# Designing a minibinder against a flavin reductase family protein

Target sequence: MTTTDPPGDVDLSGGERLRSVLRHHPAGVVVVTAAGPQGPAGCTVSSFSSASLRPPLVSLCLDHASTTWAAVRHSSRLAVHLLDARHRDLAARFAGRWDDRFGPATPWHPDDDGVPWLRTGTARLRCTVHRAVDVGDHALVIADVRRIDPGEAANPLVYLTGRYGVHTPL

Starting binder: MRRTNAELRQMSDEELRAYARERAAEKRAYARSDPGGREALAIIARRNPDPEEAAAQFMYEHLKVRRQSKSDDDFDFEIN

Predicted structure:
Amino acid sequence: MTTTDPPGDVDLSGGERLRSVLRHHPAGVVVVTAAGPQGPAGCTVSSFSSASLRPPLVSLCLDHASTTWAAVRHSSRLAVHLLDARHRDLAARFAGRWDDRFGPATPWHPDDDGVPWLRTGTARLRCTVHRAVDVGDHALVIADVRRIDPGEAANPLVYLTGRYGVHTPL
Amino acid sequence: MRRTNAELRQMSDEELRAYARERAAEKRAYARSDPGGREALAIIARRNPDPEEAAAQFMYEHLKVRRQSKSDDDFDFEIN
């Protein structure tokens, strides 16, 4: 983002224009979970990426206003659940209203530290925070991967143009 | 019962702490309505000698950050 917007744009147009362009860039979909003193937290994230193999690090962004970020910041612990084609409803649930996330429709249990494990059947990563950096309205979280449940290979869930989809190879 | 970010910005510190305590108690009660939530709270309480106060302080710190956000929608998935 430059310090100067094109003539004719409103104050919010830079971020809105960026969102408009980024809608056409496909993203893998995960659910991030954590726990704080008030109980479980979790949200759907489309910014997940690998960061390093040695050591094994991943990255993701969490909105500063998110209760999931608050729980991650407080505990320095999180879990990441890679999603596949079966998990459109789960992804939508963790992007929607809170009272639907950890209810009966979501099979889960806490781990030994209280971090929610969702029973997705997919790869799941148990992590600790390596570092977090404020980047505008989000925290960029770099996380140490401490445990990997590999799950079964399946067609990954993809977010593109505001819709959930899958990968179709060429 | 959920306040907008603009309403939160208008609260005194004392008011925000009282609201945070109420909100934390609501979230803990919701967690207790589920066996997994009860187990998670018990695990967390082993590390917190005053879990009710820890939850209130946690919510207070969160709301101080939350109220600076321009958007009330989509970024705060808390409920009651």
């Amino acid at each position: 983002m430059t310090t100067t917007d094109p003539p004719g744009d409103v104050d919010l147009s830079g971020g809105e224009r960026l969102r408009s362009v980024l809608r056409h860039h496909p993203a893998g979909v995960v659910v991030v979970t954590a726990a704080g003193p008030q109980g479980p937290a979790g949200c759907t994230v489309s910014s997940f990426s690998s960061a390093s193999l040695r050591p094994p690090l991943v990255s993701l962004c969490l909105d500063h206003a998110s209760t999931t970020w608050a729980a991650v910041r407080h505990s320095s612990r999180l879990a990441v659940h890679l999603l596949d084609a079966r998990h459109r409803d789960l992804a939508a649930r963790f992007a929607g209203r809170w009272d639907d996330r950890f209810g009966p429709a979501t099979p889960w249990h806490p781990d030994d530290d209280g971090v929610p494990w969702l029973r997705t059947g997919t790869a799941r990563l148990r992590c600790t925070v390596h570092r977090a950096v404020d980047v505008g309205d989000h925290a960029l979280v770099i996380a140490d991967v401490r445990r990997i449940d590999p799950g079964e290979a399946a067609n990954p869930l993809v977010y593109l143009t505001g819709r959930y989809g899958v990968h179709t190879p060429l | 019962m959920r306040r907008t970010n603009a309403e939160l910005r208008q609260m005194s510190d004392e008011e925000l702490r009282a609201y945070a305590r109420e909100r934390a108690a609501e979230k803990r009660a919701y967690a207790r309505s589920d066996p997994g939530g009860r187990e998670a709270l018990a695990i967390i309480a082993r590390r917190n000698p005053d879990p009710e106060e820890a939850a209130a302080q946690f919510m207070y710190e969160h709301l101080k950050v939350r109220r600076q956000s321009k958007s009330d929608d989509d970024f705060d998935f808390e409920i009651n």

Nothing here has been tested in an assay: all structures and effects on binding are a model's predictions.

## 1. L41A, H62N, F77I

Q: What happens when the binder takes L41A in helix 3, H62N in helix 4 and F77I in its C-terminal tail?

A: The variant scores far below the starting design, which remains the incumbent, the best so far. A41 loses target Q38, and I77 loses target A95. H62 lay against target A65, T67 and A70, but N62 reaches only T67. Smaller side chains probably leave the interface underfilled, though no single swap can be blamed.

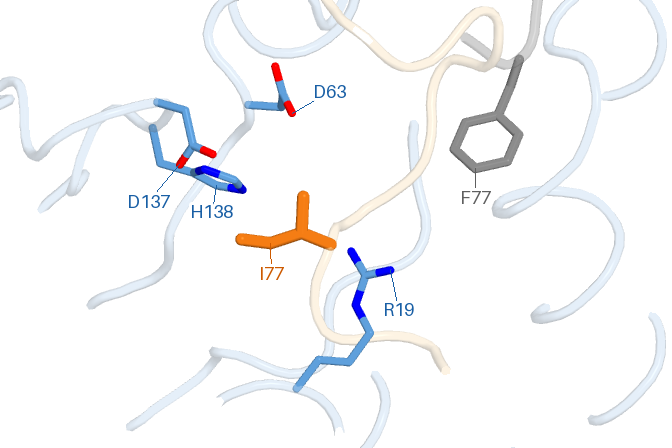
F77I near target R19, D63, D137 and H138, with the old binder laid onto the new pose, the old side chain gray, the new one orange and target residues blue. The close-ups each come from a single predicted structure, whose polar contacts are dashed; the discussion ignores those that don't recur across predictions.

## 2. F58E, F75Y

Q: How does F58E in helix 4 fare alongside F75Y in the tail?

A: The pair scores far below the incumbent, and the model cannot place the binder reliably. F58 sat among target P37, Q38, A70, A71 and H74, while F75 had no lasting partner. Putting a charge in that largely nonpolar patch is the likelier cause, but it is not tested alone.

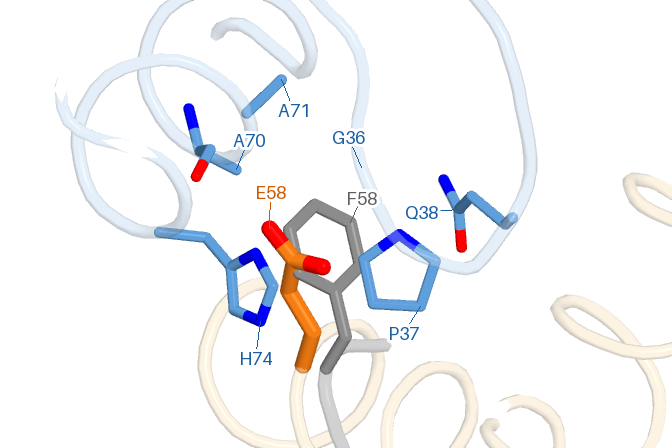
F58E, laid onto the earlier pose, among target P37, Q38, A70, A71 and H74.

## 3. R28S, I43V

Q: What follows from shortening two side chains, with R28S in helix 2 and I43V in helix 3?

A: This variant scores far below the incumbent and has no dependable pose. R28 hydrogen-bonded to the backbone of target P37 and leaned on Q38; I43 covered target P110, D113 and G114. Either shorter replacement may fail to reach its partners.

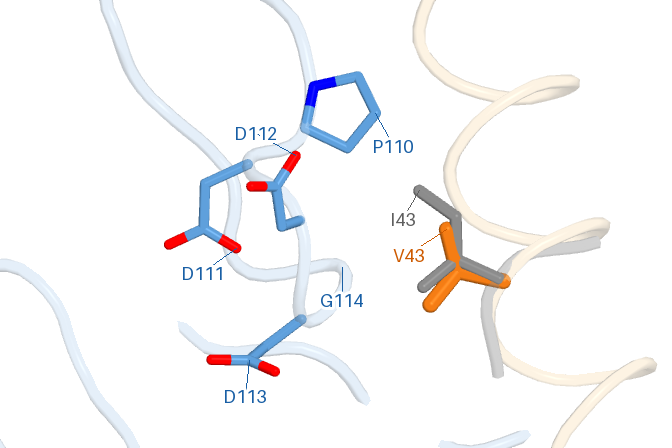
I43V beside the target stretch from P110 to G114.

## 4. A55L

Q: What does A55L in helix 4 do on its own?

A: It scores far below the incumbent. The methyl group of A55 rested against target P37 and Q38, and with leucine the binder's placement becomes uncertain. The likely reason is too little room for a larger side chain.

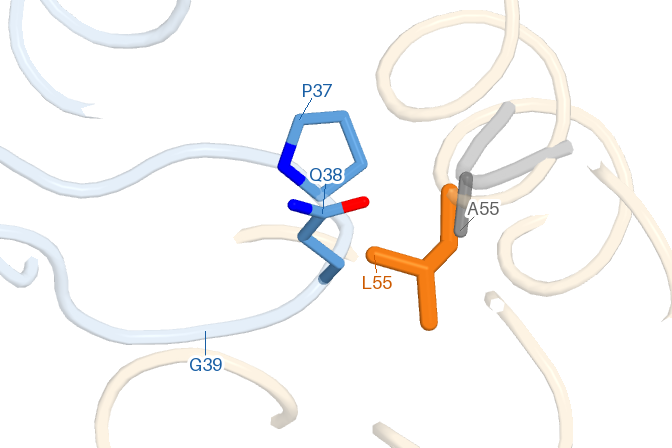
A55L, laid onto the earlier pose, next to target P37, Q38 and G39.

## 5. E39T, A55G, F77L

Q: How do E39T in helix 3, A55G in helix 4 and F77L in the tail fare together?

A: Together they score far below the incumbent. T39 still meets target P110, and L77 still meets target A95. G55 trades alanine's packing for a backbone hydrogen bond to target Q38, while binder R28, I44 and A54 lose contacts with target G36 or P37. Glycine may loosen the helix and its fit, although the other swaps could contribute.

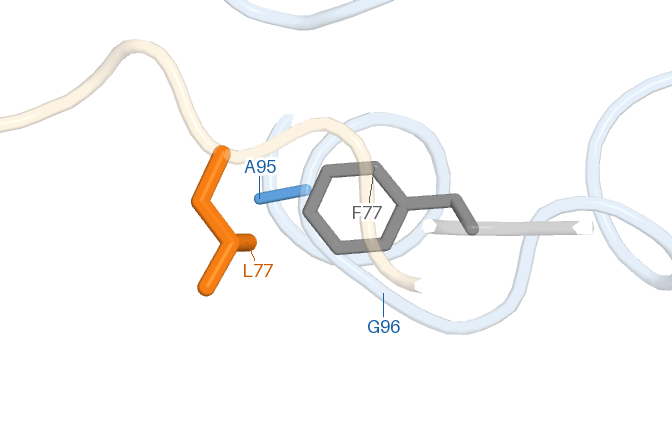
F77L near target A95 and G96, with the old binder laid onto the new pose.

## 6. E39F

Q: What is the effect of an aromatic ring in helix 3, through E39F?

A: The swap scores far below the incumbent. F39 lies against target P110 as glutamate did, but binder I43 loses that proline. The ring may displace its neighbour, though so small a contact change hardly explains so large a drop.

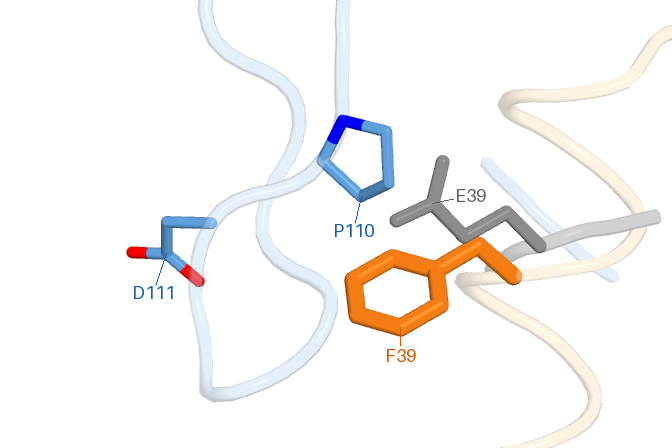
E39F beside target P110 and D111.

## 7. R47K, F77D

Q: What comes of pairing R47K in helix 3 with F77D in the tail?

A: This variant scores above the incumbent and replaces it. K47 gives up arginine's salt bridge to target D113 and stays near the like charge of target R77. Where F77 rested on target A95, D77 only grazes A95, G96 and R101.

Elsewhere, binder E26 gains target W98, and binder H62 adds contact with target S66 and a hydrogen bond to the A65 backbone. An acid may suit the surroundings of target R101, but neither swap is isolated.

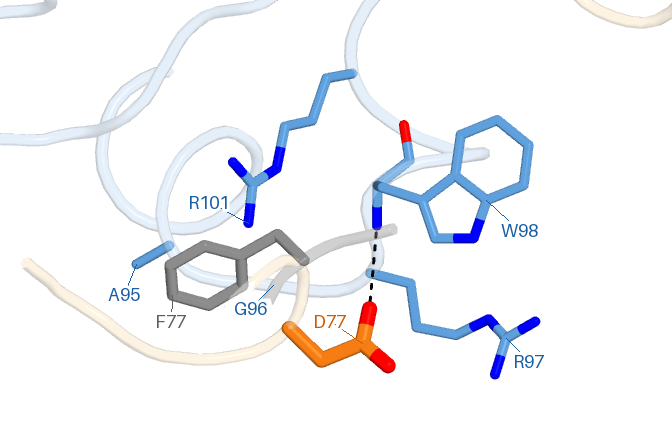
F77D with target A95, G96, R97, W98 and R101.

## 8. Y30H

Q: With K47 and D77 carried forward, what does Y30H in helix 2 do?

A: It scores above the incumbent and is kept. Like tyrosine, H30 sits against target W98 and D99 and hydrogen-bonds to the D99 backbone, but it lacks the bond to the G103 backbone. The smaller ring may fit more comfortably; the contacts alone do not explain the gain.

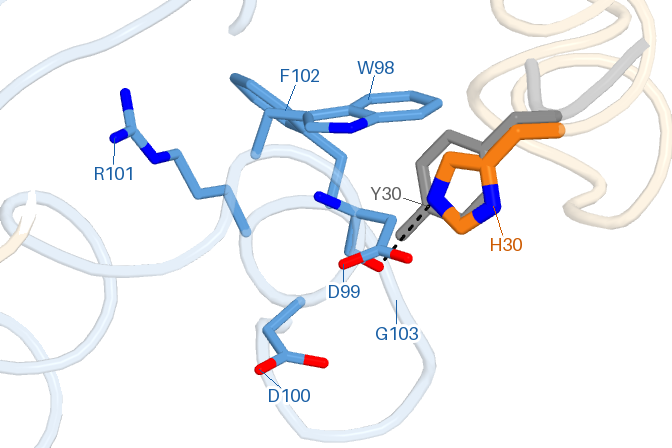
Y30H beside the target stretch from W98 to G103.

## 9. R23E, E26N, H62R

Q: How does the binder respond to R23E and E26N in helix 2, plus H62R in helix 4?

A: The result scores far below the incumbent. Binder positions 23, 26, 27 and 30 all lose touch with target W98. R62 keeps only target T67, giving up histidine's contacts with A65, S66 and A70, including the hydrogen bond. Two patches are disturbed at once, and either could account for the fall.

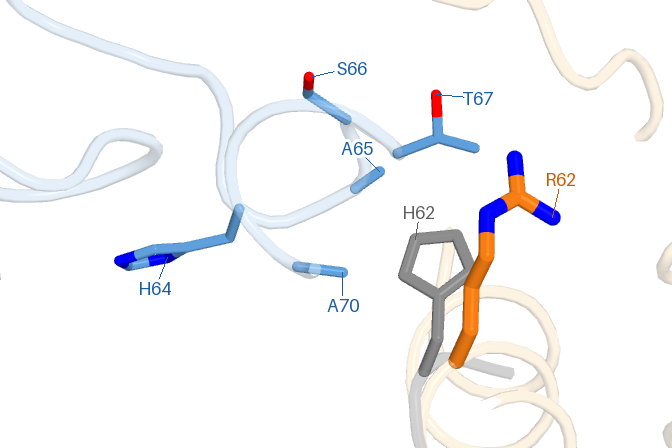
H62R near target H64, A65, S66, T67 and A70.

## 10. A55I

Q: Where does a branched side chain in helix 4, A55I, leave the design?

A: It scores below the incumbent. I55 only brushes target P37 and Q38, where alanine sat snugly, and binder F58 loses target A71. A new salt bridge from binder K47 to target D113 does not make up the difference. As with leucine, extra bulk probably holds helix 4 away.

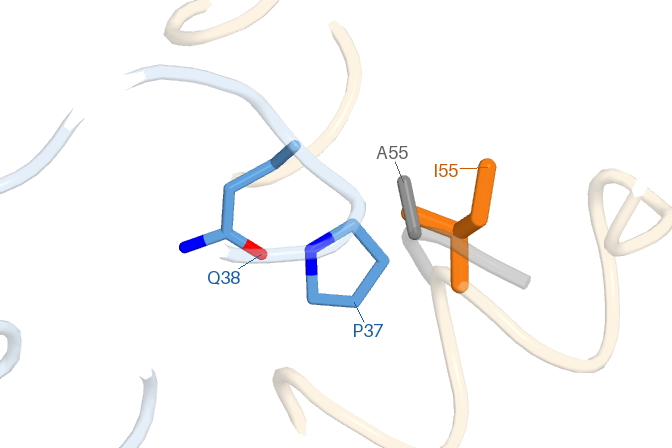
A55I next to target P37 and Q38.

## 11. A40W, A54V

Q: What happens when two alanines grow, with A40W in helix 3 and A54V in helix 4?

A: The variant scores far below the incumbent. W40 keeps alanine's partners, target W108 and P110, and adds G36, P37, G39, P40 and G114. V54 presses more closely on target P37. However, binder R28 loses target P37 and Q38, and binder E26 loses target W98. The added bulk seems to gain local contacts at the expense of helix 2.

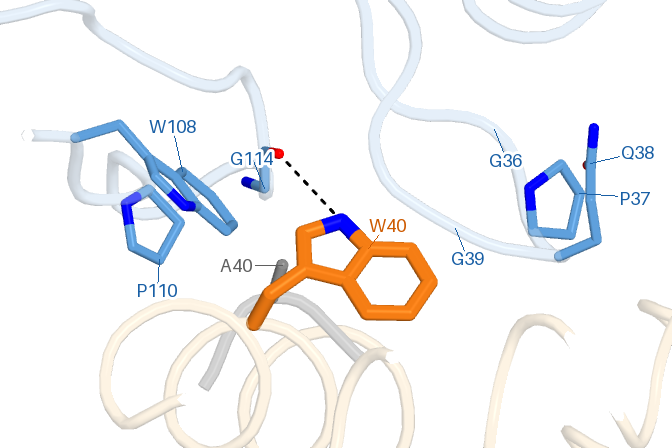
A40W among target G36 to G39, W108, P110 and G114.

## 12. N48Y, F75Y, N80Q

Q: What do N48Y, just after helix 3, and the tail swaps F75Y and N80Q do together?

A: They score above the incumbent, and all three are carried forward. Positions 48 and 75 had no lasting partners. Now Y48 lies against target P37 and H74, hydrogen-bonding to the latter, and Y75 meets target D63.

Q80 leaves asparagine's partner, target H138, to nestle against C43 and L62. It hydrogen-bonds to target S66 and the D63 backbone, and pairs backbone to backbone with T44. Better anchoring of the loop and tail is plausible, but the credit cannot be divided.

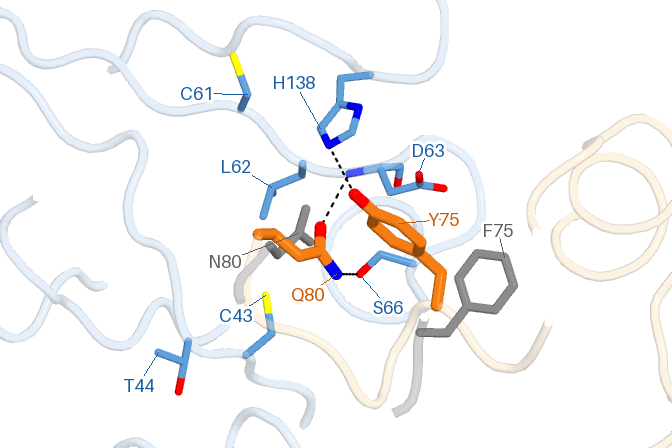
N80Q and F75Y with target C43, T44, L62, D63, S66 and H138.

## 13. L41V, K47M, V65A

Q: How do L41V and K47M in helix 3 fare with V65A in helix 4?

A: The trio scores far below the incumbent. M47 touches target D113 but loses lysine's salt bridge and hydrogen bond to it. Binder A65 only skims target H64, and V41 keeps just G39 of leucine's faint contacts with target P37 to G39. Lost charge pairing and thinner packing may both matter.

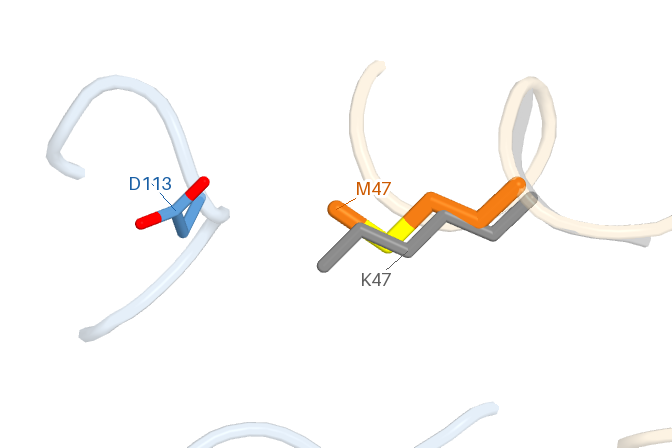
K47M beside target D113.

## 14. D77M

Q: What does exchanging an acid for a nonpolar side chain in the tail, D77M, do?

A: It scores about level with the incumbent, which stays. D77 touched target G96 and by now formed a salt bridge with R101; M77 instead lies against target T44, A95, Y159 and Y164. Binder D76 and E78 lose hydrogen bonds. New nonpolar packing appears to offset the polar losses.

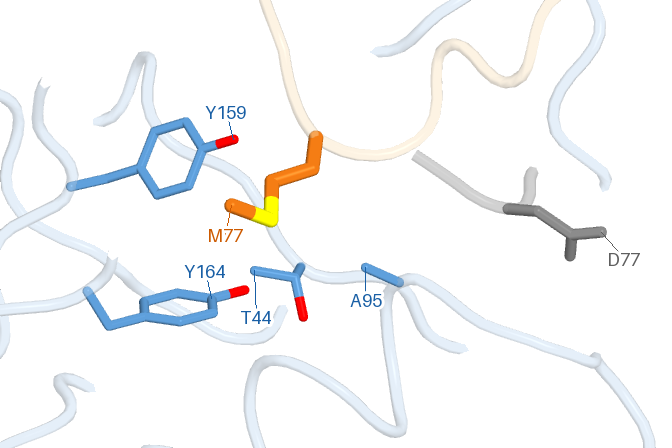
D77M near target T44, A95, Y159 and Y164, with the old binder laid onto the new pose.

## 15. E39L, D76E, D77E

Q: What results from E39L in helix 3 with two longer tail acids, D76E and D77E?

A: The variant scores roughly even with the incumbent and is not adopted. L39 keeps target P110, and E76 preserves the hydrogen bonds to target T67 and R101. E77 meets target G96 and R97 without the R101 salt bridge, and binder K47 loses its bridge to target D113. Neither bridge seems indispensable, although opposing effects could cancel.

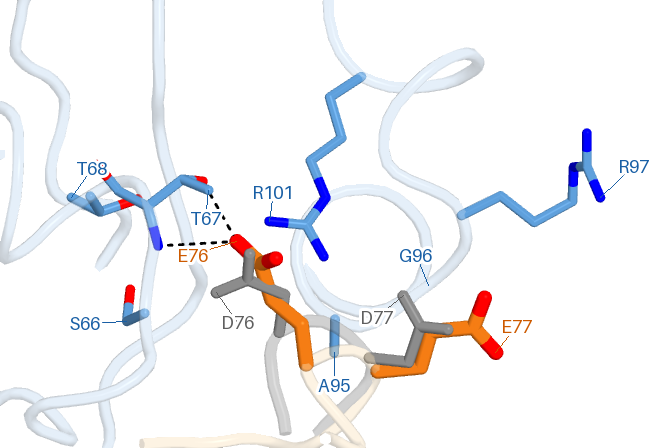
D76E and D77E with target T67, G96, R97 and R101.

## 16. L41Y

Q: How does the single swap L41Y in helix 3 turn out?

A: It scores far below the incumbent. Leucine lightly touched target P37, Q38 and G39, whereas tyrosine grazes only P37. Binder R28, I44 and A54 also lose contacts with target G36 or P37. Much the same losses accompanied L41A, suggesting that leucine helps position its neighbours.

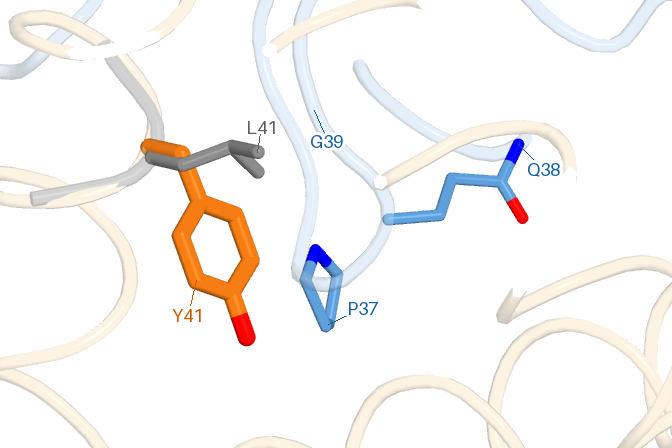
L41Y next to target P37, Q38 and G39.

## 17. R28T, I79Q

Q: What is the effect of R28T in helix 2 combined with I79Q in the tail?

A: This pair scores below the incumbent. T28 keeps target Q38 but loses the hydrogen bond to the P37 backbone. I79 lay against target T44, S46 and Y159, whereas Q79 finds no stable partner, and binder D76 and D77 lose contacts too. The missing bond, a looser tail or both could be responsible.

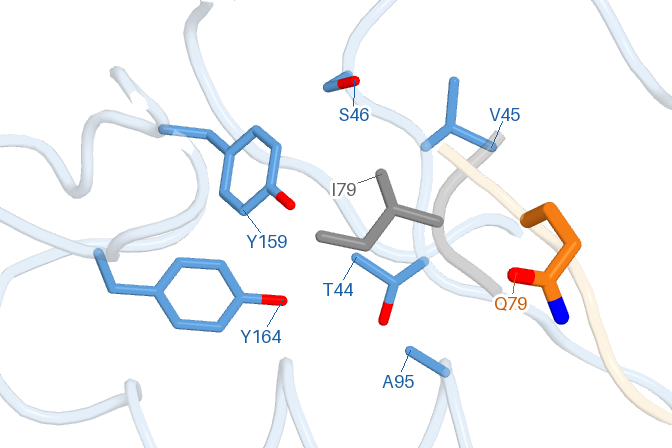
I79Q near target T44, S46, Y159 and Y164.

## The final design

The best design is variant 12, which carries Y30H, R47K, N48Y, F75Y, F77D and N80Q. It scores far above the start, and its interface is predicted with confidence.

Final binder: MRRTNAELRQMSDEELRAYARERAAEKRAHARSDPGGREALAIIARKYPDPEEAAAQFMYEHLKVRRQSKSDDDYDDEIQ

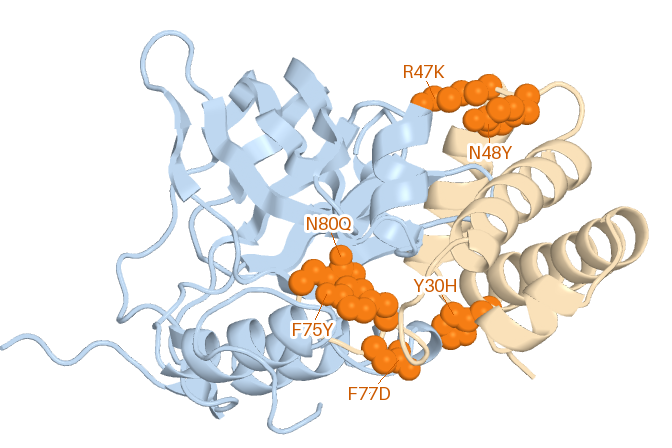
The whole final complex, with the target pale blue, the binder pale orange and side chains that differ from the start as orange spheres.

## What this target wants from a binder

The predictions favor a close fit around target P37 and Q38. On the binder, that means a long hydrogen-bond donor at R28, aliphatic side chains at L41 and I44, aromatic rings at Y48 and F58, and a small alanine at 55. Single swaps support L41 and A55 directly; the others rest on contacts or combined swaps.

Around this centre, the model favors binder H30, with E26 and K27, against target W98, and binder H62 along target A65 to A70. A small A40 and an aliphatic I43 cover target P110, while K47 pairs with target D113.

In the binder's tail, the favored arrangement has Y75 against target D63, hydrogen bonds from D76, E78 and Q80, and a nonpolar I79 against target Y159. Position 77 accepts either an acid or methionine.

The predictions argue against added bulk at binder position 55 and aromatic rings at 39 or 41. Less directly, they discourage a charge at 58, enlarging 40 and 54 together, replacing H62, and shortening R28. Extra contacts do not appear to improve predicted binding when they unseat the residues around target P37 and Q38.